Sequence changes in a nanobody designed against an Enterococcus DUF1659 protein

The target was a DUF1659 domain-containing protein from Enterococcus, or possibly one domain of it: MKTHVSTNLAVTFLEPGKERLTKQKFNNSIENPVEADVLTFGRAFSQLLPEDVAYNSVIETKEVEYTE

The starting binder was a nanobody of 126 residues: QVQLQESGGGLVQPGSSLRLSCAASGFTFSKYDMHWVRQAPGKGPEWVSIISVKLQFANYATSVKGRFSISRDNPSKTLYLQMNSLRPEDSAVYYCAREADNQGRYVNIFSNPAYRGQGTQVTVSS

Co-folded model of the target and the binder:
Amino acid sequence: MKTHVSTNLAVTFLEPGKERLTKQKFNNSIENPVEADVLTFGRAFSQLLPEDVAYNSVIETKEVEYTE
Amino acid sequence: QVQLQESGGGLVQPGSSLRLSCAASGFTFSKYDMHWVRQAPGKGPEWVSIISVKLQFANYATSVKGRFSISRDNPSKTLYLQMNSLRPEDSAVYYCAREADNQGRYVNIFSNPAYRGQGTQVTVSS
Repeated sequence: MKTHVSTNLAVTFLEPGKERLTKQKFNNSIENPVEADVLTFGRAFSQLLPEDVAYNSVIETKEVEYTE
Repeated sequence: QVQLQESGGGLVQPGSSLRLSCAASGFTFSKYDMHWVRQAPGKGPEWVSIISVKLQFANYATSVKGRFSISRDNPSKTLYLQMNSLRPEDSAVYYCAREADNQGRYVNIFSNPAYRGQGTQVTVSS
């Protein structure tokens, strides 16, 4: 039996003076979110960040469990 | 035509609770993700919380998780932030913000107030 456990998102962005991306994690999204909604969410969130922060992407992480 | 008005701030002691409200008009409130952000004197803006219609979740900055709770009432077009166990570092002007439309242009809400309210001051001090 295949069971959806969780879908989480992370908005990634580059802060001034840093070489690594920073992630802001968002837990408990609906299963299989529509790509357009995910991208709209990422851009909307980036508008709340300082102007010198560079928005990069949204990462979707899905956890699924298989049991007998 | 987006109008957002925050209220419910005040001067309270550490450990107290406050409930912020945000009255919305000029858009279809129930279709938009809503955020709380805050800005302390001399500091940059800090995202606090989101309630998302499209992704069906509520999420919080690490600094407030477990203490703050975001909610909304679509019939009354009101967004809320319940703040418990307040600390001095929570002192700031709190803004509600609507997600910007997906028009392909970056717009910072602090430089363009069309997507946020005027703010409400929260001061946590003894």

Residues are numbered sequentially along each chain, not by an antibody convention. All structures and binding effects described here were predicted by computation, and none was measured.

The site had two neighboring parts. The binder's CDR2 loop covered a largely hydrophobic patch formed by target L9, F26, I30 and F41. Its CDR3 loop lay by target Q47 and L48, at the end of a helix, and reached the acidic target residue E51 beyond them. Binder framework residue W47 met target Q24, F26 and F45. Each mutant was made from, and compared with, the best design so far, called the parent.

Our model estimated that L55→S/N108→V greatly diminished binding. Binder L55 had rested on target L9 and F41, with a backbone hydrogen bond to target I30, while binder N108 had hydrogen bonded to the backbone of target L49. The mutant could not be placed reliably. Serine offers less hydrophobic surface and valine has no polar side chain, so either change could have been responsible.

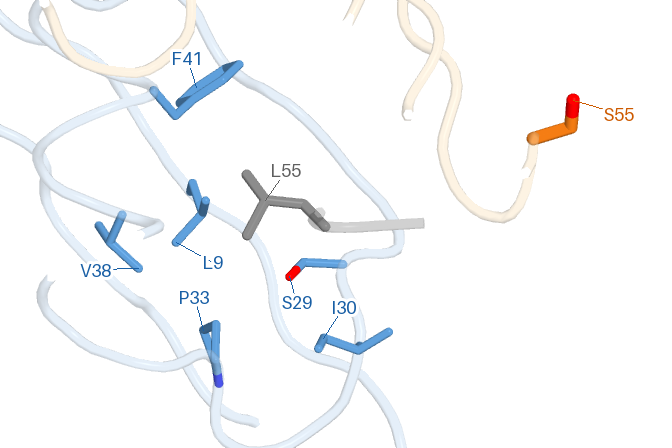
L55→S is overlaid on the parent's pose near target L9, I30 and F41, with the old side chain gray, the new one orange and target residues blue. Each close-up shows one of several predicted models, with close polar atoms joined by dashes; the text follows the consensus of the predictions, so the two can differ.

F57→Y/S111→T likely made the nanobody a much looser binder than the parent. Binder F57 had nestled among target F26, N28, S29 and F41, and binder S111 had hydrogen bonded to target E51. No dependable complex emerged. The tyrosine hydroxyl may have been hard to accommodate, although the threonine was not tested separately.

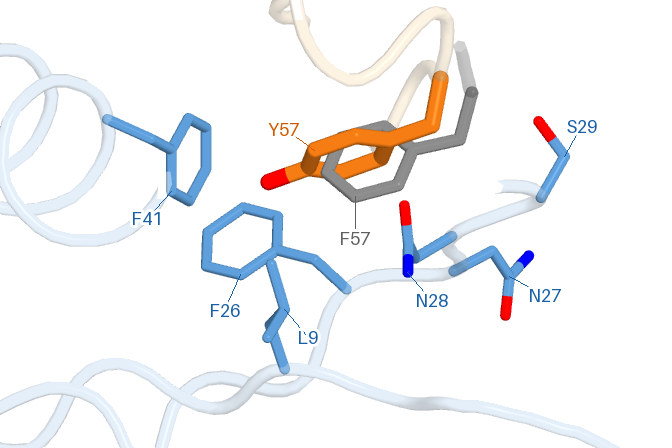
F57→Y is shown among target F26, N28, S29 and F41.

Relative to the parent, F57→V/G104→E sharply weakened the predicted association, leaving the binding position uncertain. Valine probably could not span the surface that the phenylalanine ring had covered. Binder G104 had only grazed target R43, but replacing a glycine may also have restricted the loop.

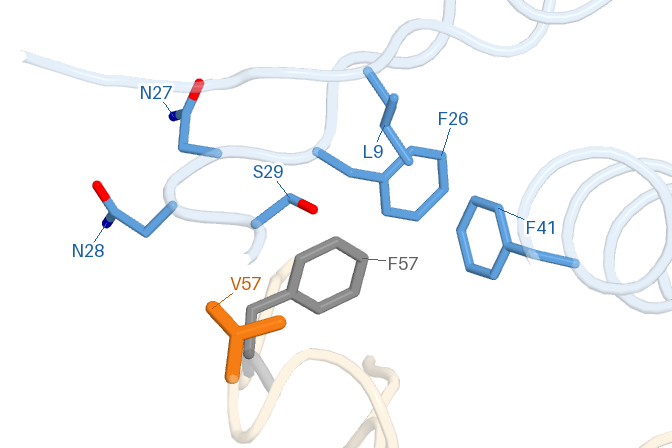
F57→V is overlaid on the parent's pose beside target F26 and F41.

The I50→H/A100→L mutant was assessed next, and its computed binding was far weaker than the parent's. Binder I50 had lain against target F26 and F41, whereas binder A100 had scarcely reached target Q47. A polar histidine may have suited that hydrophobic patch poorly, but there was no reliable structure to show this or to exclude crowding by leucine.

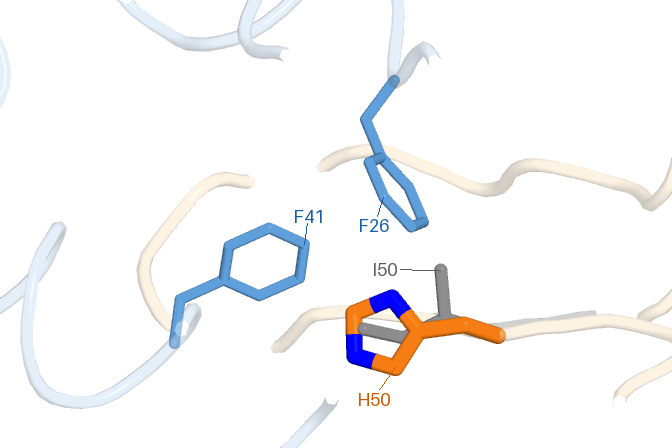
I50→H is shown with target F26 and F41.

For N59→S, the model expected binding to fall. Binder N59 had touched target F26 and hydrogen bonded to the backbone of target N27. The mutant's placement was uncertain, but the shorter serine plausibly could not reach that backbone.

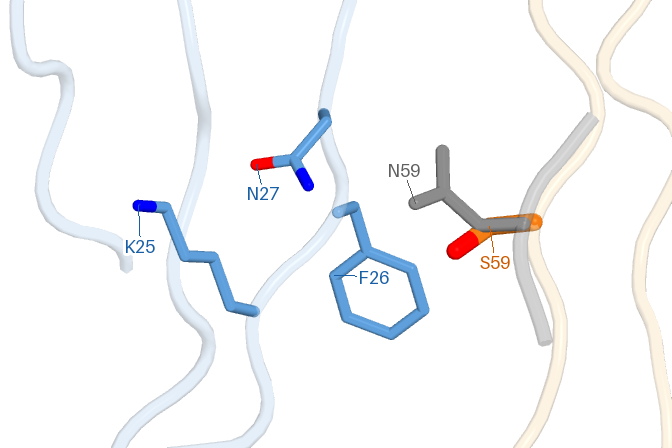
N59→S is shown beside target K25, F26 and N27.

Our model suggested that L55→Y/N59→Y severely hindered recognition of the target, and it gave no trustworthy complex. The bulky rings may have fitted poorly where leucine had met target L9 and F41 and asparagine had bonded to target N27.

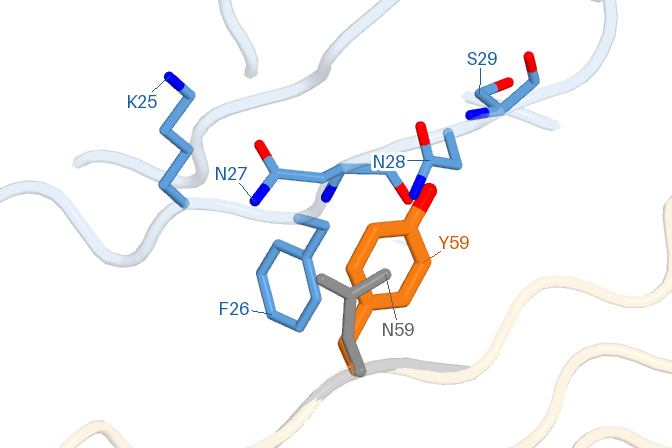
N59→Y is overlaid on the parent's pose near target F26 and N27.

The model estimated that I50→P/L55→I greatly reduced binding. Both original residues had contacted target F41, and the new contacts could not be resolved. Proline may have distorted the strand leading into CDR2, or isoleucine, which branches nearer the backbone, may have been the wrong shape for leucine's place.

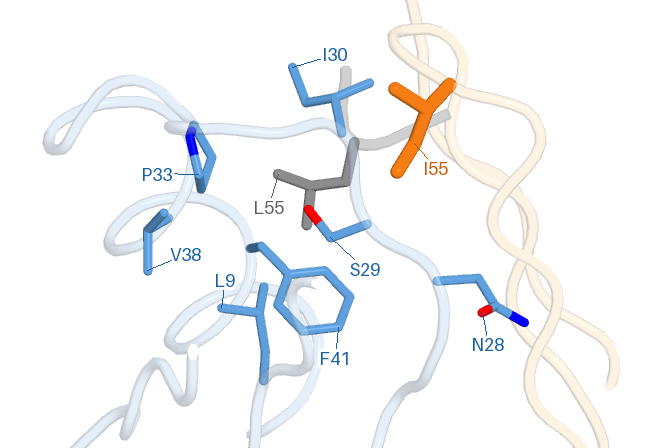
L55→I is overlaid on the parent's pose near target L9, I30 and F41.

N102→L likely left the binder about as tight as the parent. Binder N102 had made no consistent contact, and the leucine leaned on target Q47. The added contact brought no evident benefit, and the starting design remained the parent.

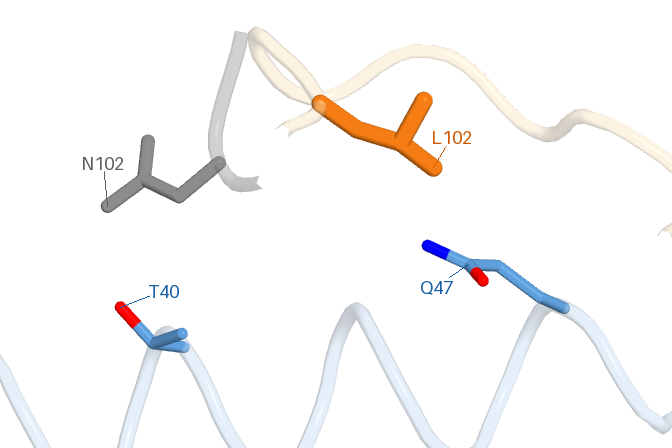
N102→L is shown with target T40 and Q47.

Relative to the parent, Y106→P/S111→H strengthened the predicted association, and both changes were carried forward. Binder Y106 had contacted target S46, Q47 and E51 and bonded to the backbone of target L49. Proline instead sat on target helix residues R43 and A44. Histidine kept serine's hydrogen bond to target E51 and also pressed against that residue. Elsewhere, binder E99 gained contact with target A44, binder N108 lost contact with target E51, and binder I109 lost its backbone hydrogen bond to target Q47. CDR3 seemed to have resettled more favorably, though neither change could be credited alone.

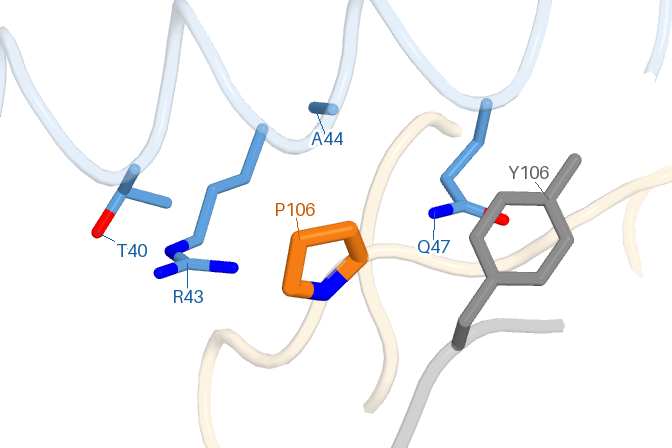
Y106→P is shown near target R43, A44 and Q47, with the earlier binder overlaid on the mutant's pose.

Next came the E99→V mutant, whose computed binding was stronger than the parent's. Glutamate had touched target A44, while valine touched both A44 and L48, and binder W47 now reached target L48 as well. Replacing a charge with a compact hydrophobic group probably suited this nonpolar face of the helix. The mutant became the parent.

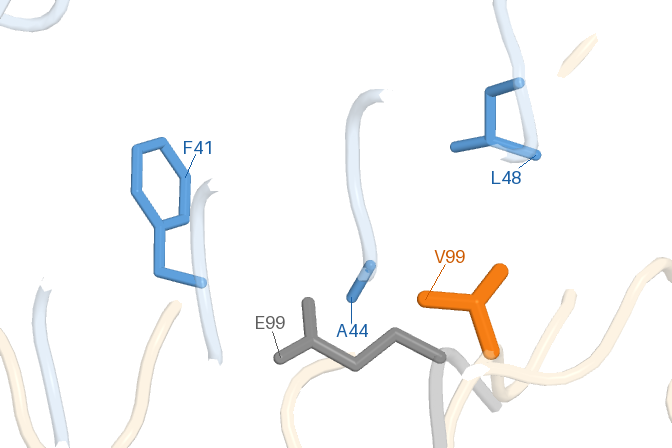
E99→V is shown with target F41, A44 and L48.

For H35→Y/N108→D, the model expected binding to rise, and both changes were kept. In the binder's CDR1, tyrosine lay against target L48 as histidine had. Binder N108 had been only brushing target Q47, and aspartate put a negative charge near target E51, which would ordinarily be unfavorable. The larger ring may have covered the leucine better, but the contacts did not explain the gain.

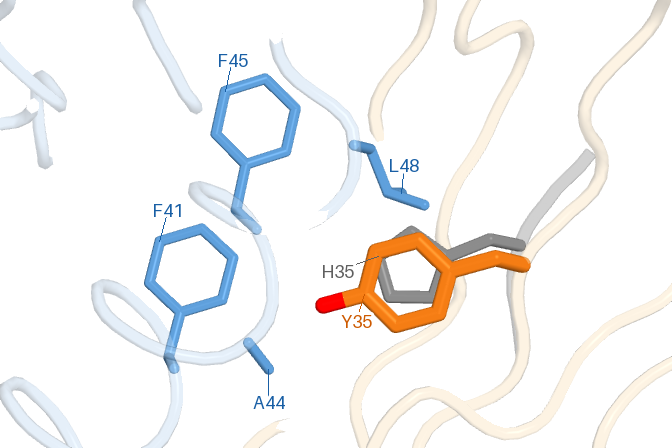
H35→Y is shown with target F41, A44, F45 and L48.

Our model suggested that K54→R/L55→V strongly hindered recognition. Binder K54 had rested against target D37, and binder L55 against target L9 and F41. The mutant had no well-defined position. Because arginine preserves the charge, the shorter valine was a plausible cause, though an unproven one.

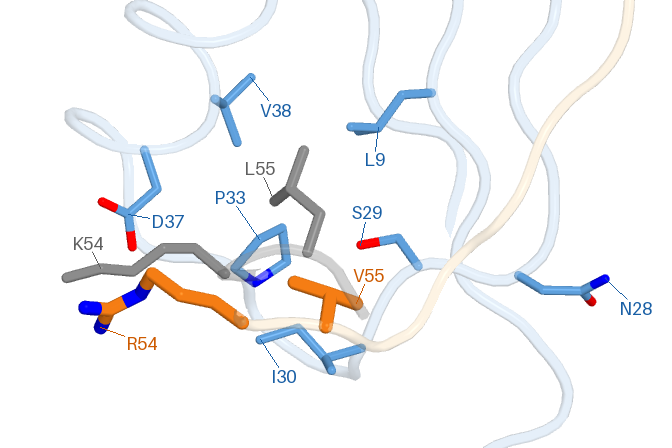
K54→R/L55→V is overlaid on the parent's pose near target L9, I30 and D37.

The model estimated that I109→L/F110→R left binding essentially unchanged. Both original residues had contacted target L48. The new leucine hardly did so, while arginine formed a salt bridge with target E51. The ion pair may merely have offset the lost hydrophobic contact, and the parent was retained.

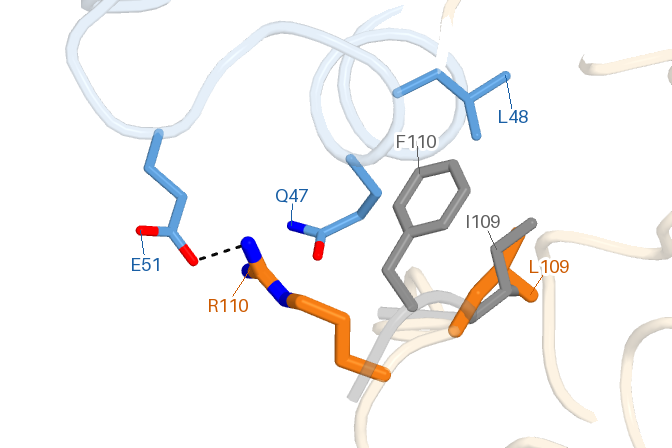
I109→L/F110→R is shown with target Q47, L48 and E51.

Y35→H/V107→P likely made the nanobody a far looser binder than the parent. The restored histidine still met target L48, and proline lost valine's faint contact with target Q47. These small differences did not account for so large a drop. The smaller ring, a constrained CDR3 backbone, or both may have contributed.

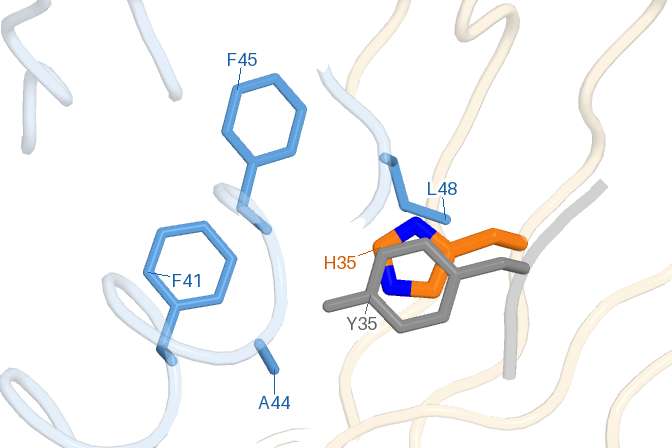
Y35→H is shown with target F41, A44, F45 and L48.

Relative to the parent, N59→S/G104→S greatly weakened the modelled association. Binder S59 still touched target F26 but lacked the hydrogen bond to target N27, supporting the earlier reading of N59→S alone. Binder S104 lost glycine's glancing contact with target T40. Binder V37, L55 and F57 also parted from target L48, L9 and N28, respectively, which suggested a wider loosening.

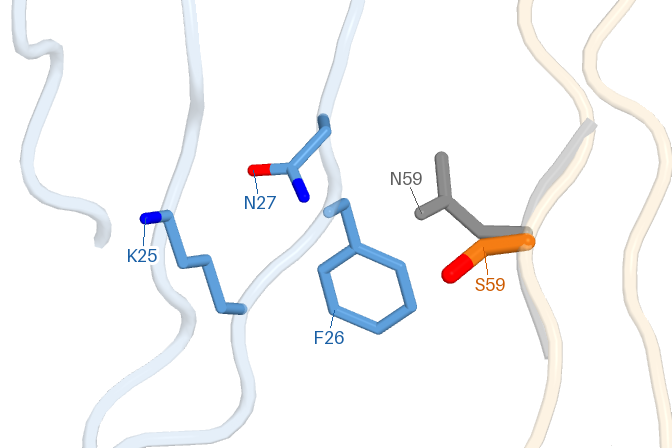
N59→S is shown next to target K25, F26 and N27.

When the P106→H mutant was assessed, its predicted binding was far weaker than the parent's. In this parent, binder P106 lay on target R43 and Q47. Histidine kept only the latter contact, and binder V99 lost contact with target L48. Proline's rigid ring may therefore have helped to hold CDR3 against the helix.

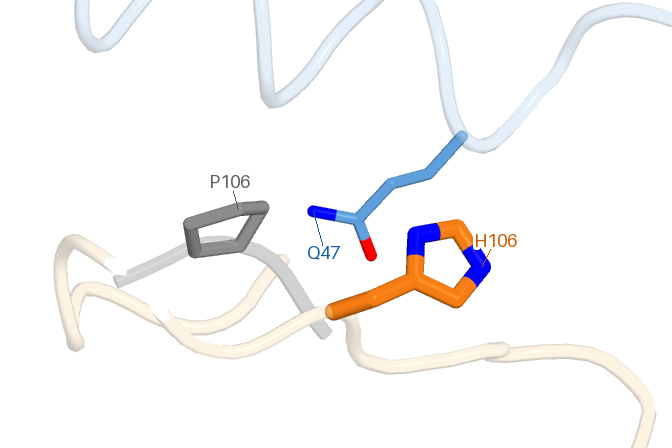
P106→H is shown beside target Q47, with the earlier binder overlaid on the mutant's pose.

The best design overall carried H35→Y/E99→V/Y106→P/N108→D/S111→H and was predicted to bind far better than the start: QVQLQESGGGLVQPGSSLRLSCAASGFTFSKYDMYWVRQAPGKGPEWVSIISVKLQFANYATSVKGRFSISRDNPSKTLYLQMNSLRPEDSAVYYCARVADNQGRPVDIFHNPAYRGQGTQVTVSS

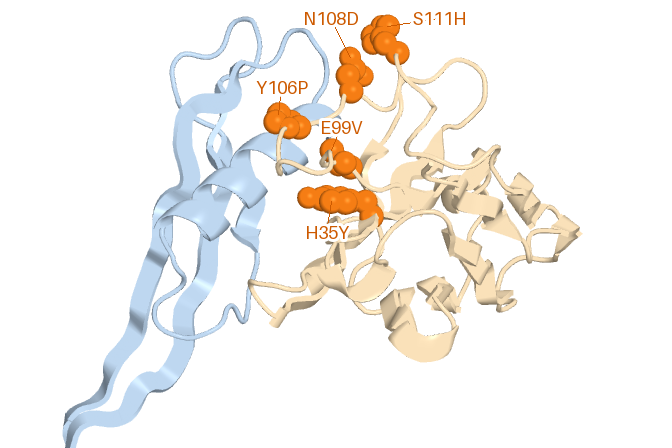
The final complex is shown with the target pale blue, the binder pale orange and side chains that differ from the start as orange spheres.

Against the patch around target F26 and F41, the predictions favored closely fitting hydrophobic side chains at binder I50, L55 and F57, with binder N59 supplying a hydrogen bond to the backbone of target N27. Every mutant that altered these positions fared worse, even with conservative replacements, although only position 59 was changed alone.

Along the target helix, the predictions favored a small hydrophobic residue over an acid at binder position 99, and proline over histidine at 106. Target L48 was best surrounded by aromatic and aliphatic groups, here binder Y35, V37, W47, V99, I109 and F110, while binder H111 gave target E51 a hydrogen-bonding partner. Trading hydrophobic contact for a salt bridge there brought no predicted advantage. The changes to avoid appeared to be those that reshaped the CDR2 contacts, shortened binder N59 or drew CDR3 away from the helix.